Mutating a nanobody against a LysR family protein from Fournierella

An asparagine on one helix of the target accepts or donates hydrogen bonds along the backbone of the nanobody's CDR3 loop. The target is a regulatory helix-turn-helix LysR family protein from Fournierella, and the sequence here may be just one domain of it.

Target sequence: MSLQSMEYVIAISEEKSLSRAAERLLISQAALSQHVKKLETELDARLFQRQHGHLVLTDAGRVYVNGARRVLDIYNRALYQIYHM

Starting nanobody: EVQLLESGGGEVQPGGSLRLSCAASGFTFSRARMSWYRQAPGKQREWVSTISLGGSTFYAESVKGRFTISRDNAKNTLYLQMSSLRAEDTAVYYCAKAKGDSLIRIFLASEMDYWGQGTLVTVKP

Computed backbone of the complex, before any changes:
């Protein structure tokens, strides 16, 4: 699991679409889909489900995204301190 | 033509509150990562806060817990609610639009392609 995985899952949750998220992230939809499937296998949990034609978070997906935002926040604050030493 | 116009600055007593607004035009606001920066007299411009396209928020350590960034995509407007203001918060506050949407190194000013003209916030001694 990586910072890249966190960015990918957040982007998908915001776009509610794999194709739109892939376009935003400048990678192919196939590559994004493969990354998410590998991540879901590693977690033994699905992060996304379809609802009314949109891709939405599962309960596990919400837990993952909330954790990811916290991790990215801590990481950016640490980097900020380094850049402003 | 991209335009960012900040407003809502003014003078406030220590511990007071202000709400800054940034009216955006000339781009698809809902598709842009947006940030607030500030520049105190004699200092370099510093990052304050960022909000992603989907509403994920990030804050500099110095303002976390006191400032709240938000966006209204229907009004093409970015906000910064400031509370518990201190003398060190005195600065010109700038609205900025990011080039991309990465959530890593979000504080780098070089990642911004457009800036507003700024609005002055003065916290009285």
């Amino acid at each position: 699991m990586s910072l890249q995985s966190m960015e990918y899952v957040i982007a998908i949750s915001e776009e509610k679409s794999l194709s739109r998220a892939a376009e935003r992230l400048l990678i192919s939809q196939a590559a994004l889909s493969q990354h998410v499937k590998k991540l879901e296998t590693e977690l033994d949990a699905r992060l996304f489900q379809r609802q009314h034609g949109h891709l939405v978070l599962t309960d596990a997906g919400r837990v993952y995204v909330n954790g990811a935002r916290r991790v990215l926040d801590i990481y950016n604050r640490a980097l900020y301190q380094i850049y402003h030493m | 033509e991209v335009q960012l116009l900040e407003s809502g600055g003014g003078e406030v007593q220590p511990g007071g509150s202000l709400r800054l607004s940034c009216a955006a035009s000339g781009f698809t606001f809902s598709r842009a990562r947006m940030s607030w920066y500030r520049q105190a007299p004699g200092k370099q411009r510093e990052w304050v806060s960022t909000i992603s396209l989907g509403g994920s928020t990030f804050y500099a350590e110095s303002v976390k817990g006191r400032f709240t960034i938000s966006r209204d995509n229907a009004k093409n407007t970015l906000y910064l609610q400031m509370s518990s203001l201190r003398a060190e918060d005195t600065a010109v506050y700038y609205c900025a639009k990011a080039k991309g949407d990465s959530l890593i190194r979000i504080f780098l000013a070089s990642e911004m392609d457009y800036w507003g003209q700024g609005t002055l916030v003065t916290v009285k001694p």

That asparagine is target N76, part of a helical site that also meets CDR1, CDR2 and the framework. Numbering is sequential and follows no antibody scheme. Every mutation is made in the nanobody, on the best design so far, called the template. All structures are computed, and each statement about binding rests on a predicted interface score, not a measurement.

1. L108Q replaces a CDR3 leucine that rests against target Y83. The variant scores below the template. It yields no reliable model of the complex, so the loss of a useful hydrophobic contact is only a possible explanation.

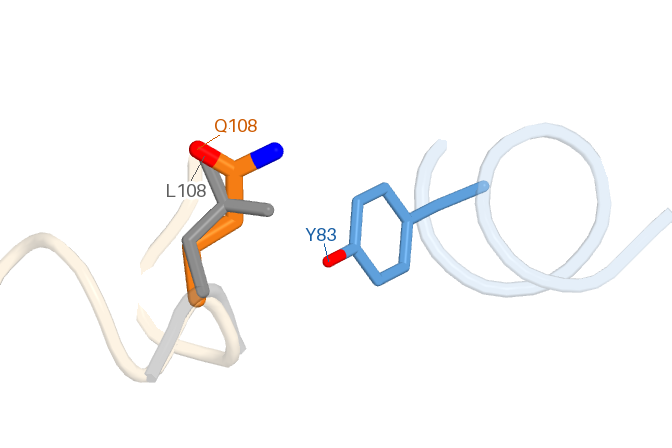
L108Q beside target Y83, with the old side chain gray, the new one orange and the target blue. Throughout, dashed lines are the polar contacts of just the one model drawn; the description keeps to bonds found in a majority of the models.

2. F107V removes a CDR3 ring that lies against target L79, Y80 and Y83. The score falls below the template's. The binding geometry is too uncertain to interpret, but valine is plausibly too small to cover this patch.

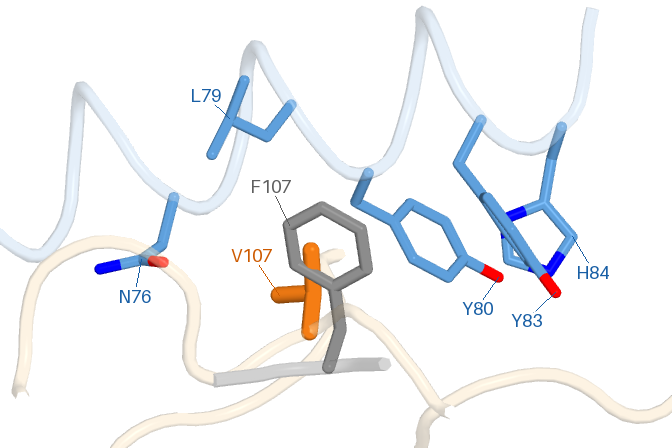
F107V with target N76, L79, Y80, Y83 and H84.

3. S56T alters a CDR2 serine that hydrogen-bonds to target E14 and R69 and leans on R69. It scores far above the template and takes its place. Threonine keeps these contacts, and its added methyl may steady the loop. Elsewhere, nanobody W47 and Y59 gain backbone hydrogen bonds to target Y80 and D73, and nanobody F58 reaches target N76, while CDR3 loses a hydrogen bond to target E7 and a contact with L3.

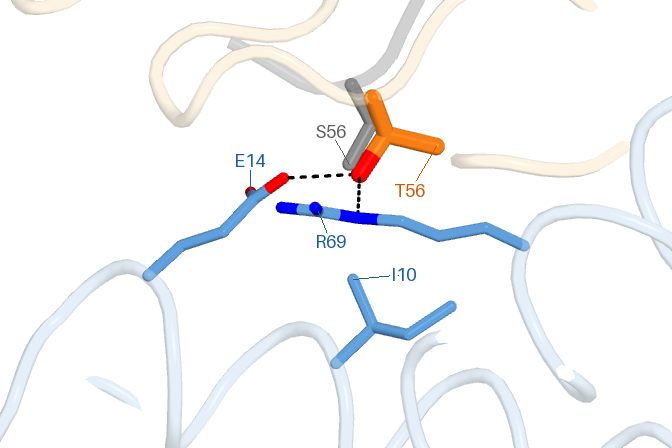
S56T with target I10, E14 and R69.

4. D101N neutralizes a CDR3 aspartate that lies against target R24 in a salt bridge. Scoring above the template, this variant is carried forward. Asparagine still touches R24 and now bonds to it through the backbone, while nanobody L53 gains contact with target E14. The salt bridge is apparently dispensable, perhaps because it does not repay the cost of stripping water from the charges.

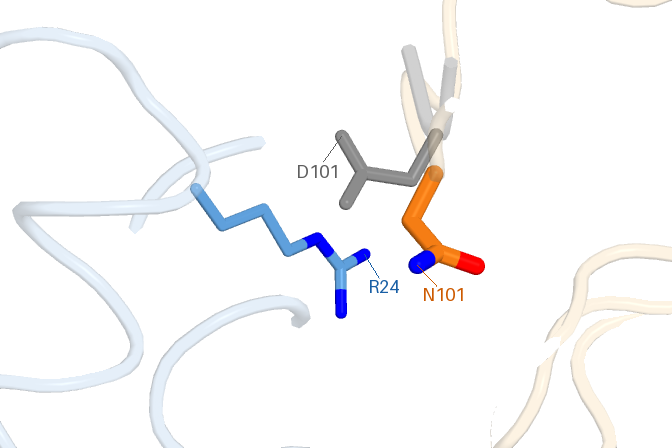
D101N beside target R24.

5. L53H changes the CDR2 leucine now resting on target E14. The result scores below the template. Histidine keeps that contact and adds hydrogen bonds to target E15 and R24, so the contacts alone do not explain the drop.

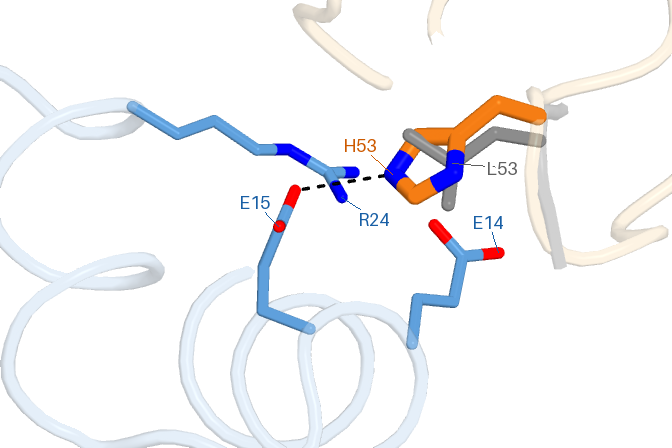
L53H with target E14, E15 and R24.

6. R105L replaces a CDR3 arginine whose backbone bonds to target N76. It scores about level with the template, which keeps arginine. Leucine preserves the bond and adds contact with target L79, suggesting that the backbone matters most here.

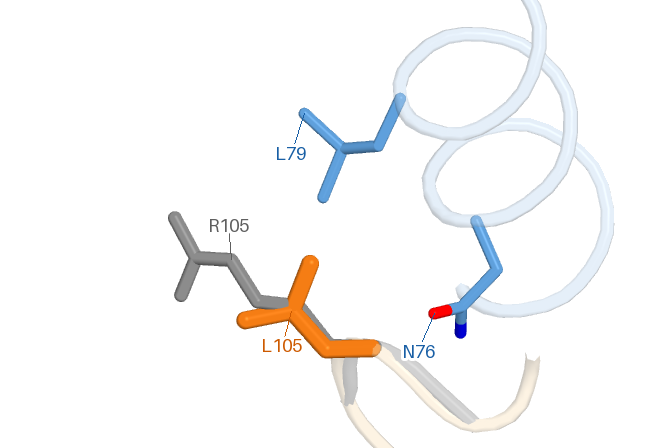
R105L with target N76 and L79.

7. R105K keeps the positive charge at that same N76-bonded position. The score is essentially unchanged, and the template stands. Lysine retains the backbone bond and both touches and hydrogen-bonds to target Y83. The position seems tolerant because its shared contact needs no particular side chain.

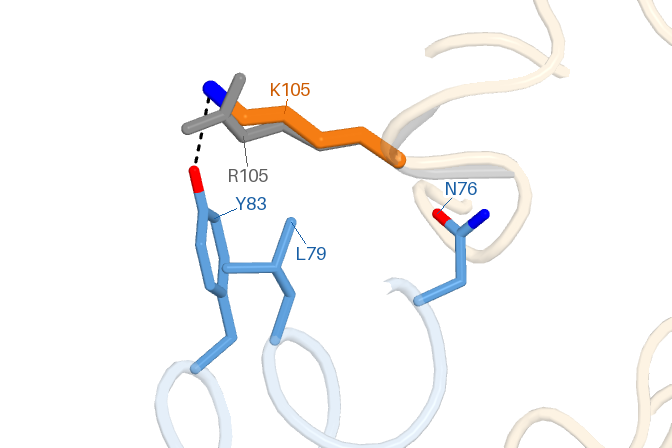
R105K with target N76, L79 and Y83.

8. I106V trims a CDR3 isoleucine that sits against target N76. This variant scores above the template and succeeds it. Valine keeps the contact and makes a backbone hydrogen bond to N76, one also seen in the starting design. The smaller side chain may let the loop settle more comfortably.

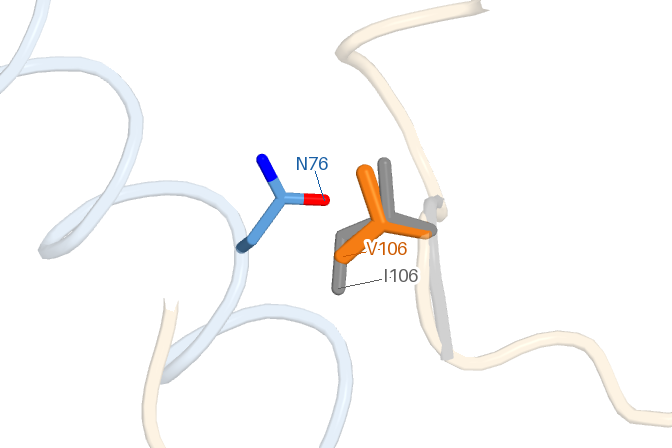
I106V beside target N76.

9. F58L replaces a CDR2 ring spanning target L72, D73 and N76. Its score comes in below the template's. Leucine reaches L72 and D73 but not N76, so reduced coverage of the helix is the likely cost.

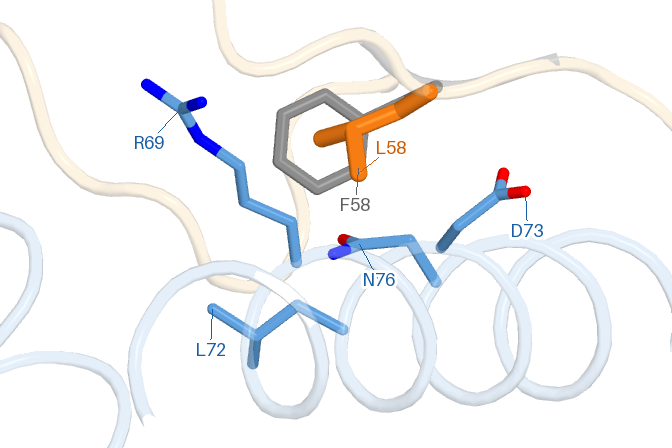
F58L with target R69, L72, D73 and N76.

10. L103F enlarges a CDR3 leucine that touches target E7, I10 and L72 and bonds through its backbone to E7 and N76. Variant and template score about alike, so leucine stays. The ring also reaches target A11, E14 and R24, but the backbone bond to E7 disappears. Gain and loss may cancel.

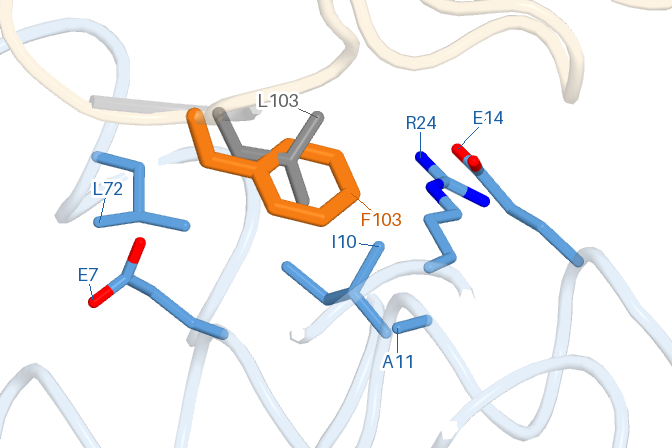
L103F with target E7, I10, A11, E14, R24 and L72.

11. F107I puts a branched aliphatic side chain in place of the ring on target L79, Y80 and Y83. It scores far below the template. Isoleucine touches the same residues and N76 too, so the list of partners does not explain the result. A flat ring probably fits the tyrosines better.

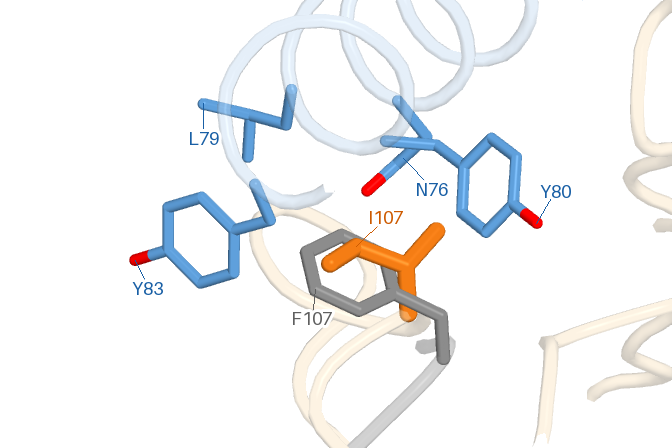
F107I with target N76, L79, Y80 and Y83.

12. F58S exchanges the ring on target L72, D73 and N76 for a small polar group. The score lands far below the template's. Serine only grazes D73, and nanobody W47, G54 and Y59 lose backbone bonds to target Y80, R69 and R77, respectively. Alongside F58L, this suggests that the penalty grows as more of the ring's surface is removed.

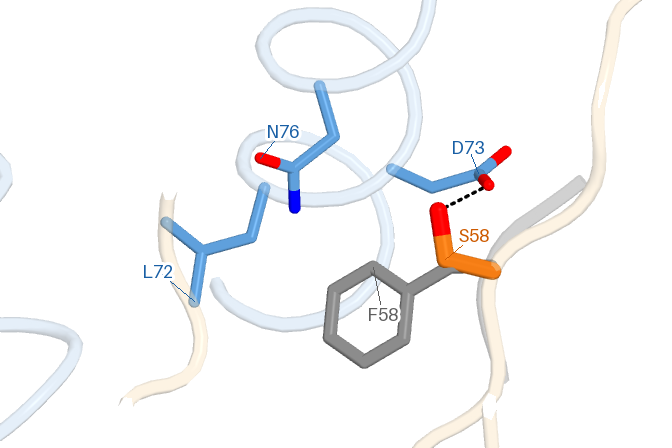
F58S with target L72, D73 and N76.

13. F107Y adds a hydroxyl to the ring that contacts target L79, Y80 and Y83. It scores on a par with the template and is not adopted. Tyrosine keeps those contacts, and nanobody A60 now meets Y80. The aromatic ring appears to be what counts.

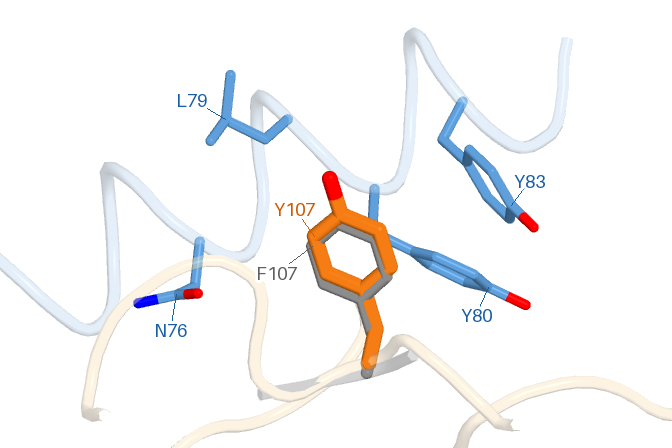
F107Y with target N76, L79, Y80 and Y83.

14. F107E substitutes a negative charge for that ring on target L79, Y80 and Y83. The variant scores far below the template. Glutamate touches Y80 and bonds to its backbone but gives up L79 and Y83. A carboxylate is probably ill suited to this largely hydrophobic surface.

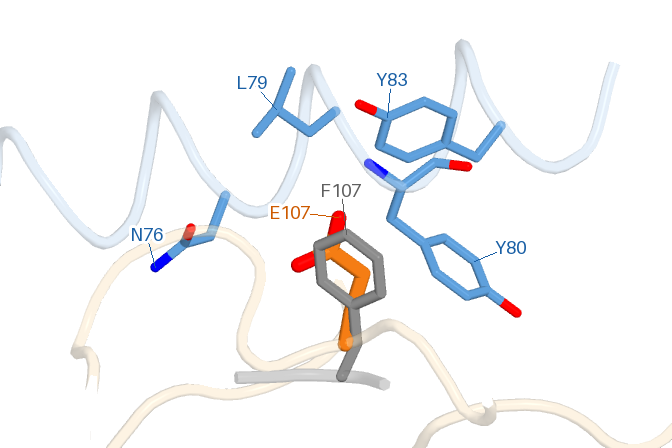
F107E with target N76, L79, Y80 and Y83.

15. T57E changes a CDR2 threonine that only brushes target D73. The score hardly moves, and threonine remains. Glutamate is just as peripheral, which probably explains why its charge is tolerated.

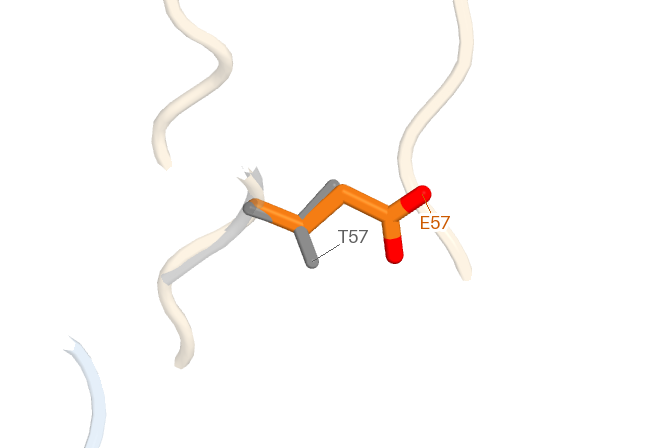
T57E, with no target residue near enough to be drawn.

16. G54S adds a side chain to a CDR2 glycine whose backbone bonds to target R69. It scores far below the template. Serine hydrogen-bonds to target E14 and R69 and presses on E14, so the contacts offer no clear cause. The turn may need the space or backbone angles that glycine allows.

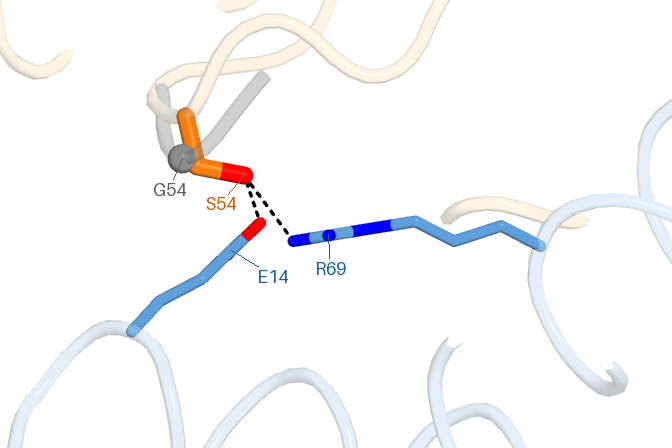
G54S with target E14 and R69.

17. F107V, now made on the template carrying S56T/D101N/I106V, again removes the ring from target L79, Y80 and Y83. It scores far below that template. Like isoleucine, valine touches these residues and N76, supporting the inference that hydrophobicity cannot substitute for aromatic shape.

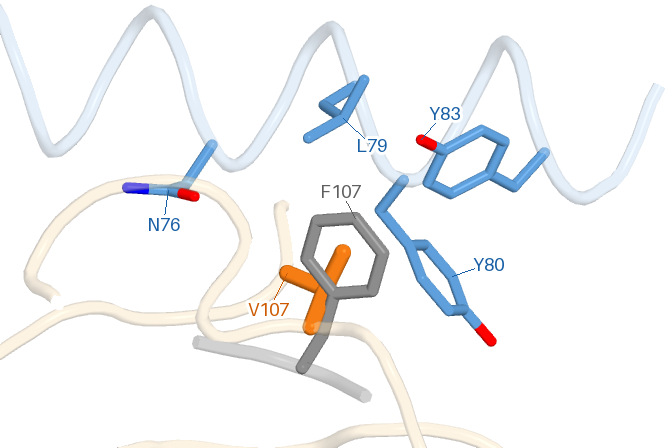
F107V with target N76, L79, Y80 and Y83.

The best design overall is S56T/D101N/I106V, which scores far above the start and has a confidently predicted interface.

Final nanobody: EVQLLESGGGEVQPGGSLRLSCAASGFTFSRARMSWYRQAPGKQREWVSTISLGGTTFYAESVKGRFTISRDNAKNTLYLQMSSLRAEDTAVYYCAKAKGNSLIRVFLASEMDYWGQGTLVTVKP

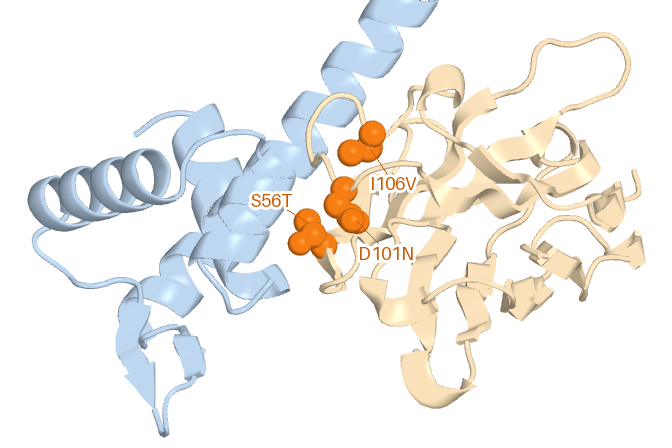
The final complex, with the target pale blue, the nanobody pale orange and the S56T/D101N/I106V side chains as orange spheres.

The predictions favor a binder that grips target N76 through the backbone of CDR3 residues 103, 105 and 106 and lays an aromatic ring on either side of it. Nanobody F58 covers target L72 and D73, while phenylalanine or tyrosine at 107 covers target L79, Y80 and Y83, helped by nanobody L108. Valine is preferred to isoleucine at 106. Toward target E14 and R69, the favored CDR2 has leucine at 53, glycine at 54 and threonine at 56, and neutral asparagine at 101 suits target R24 better than aspartate.

Nanobody positions 57, 103 and 105 tolerate the mutations tried. The predictions argue against removing either aromatic ring, giving position 54 a side chain, or making leucine 53 or 108 polar, even where the replacement offers extra hydrogen bonds.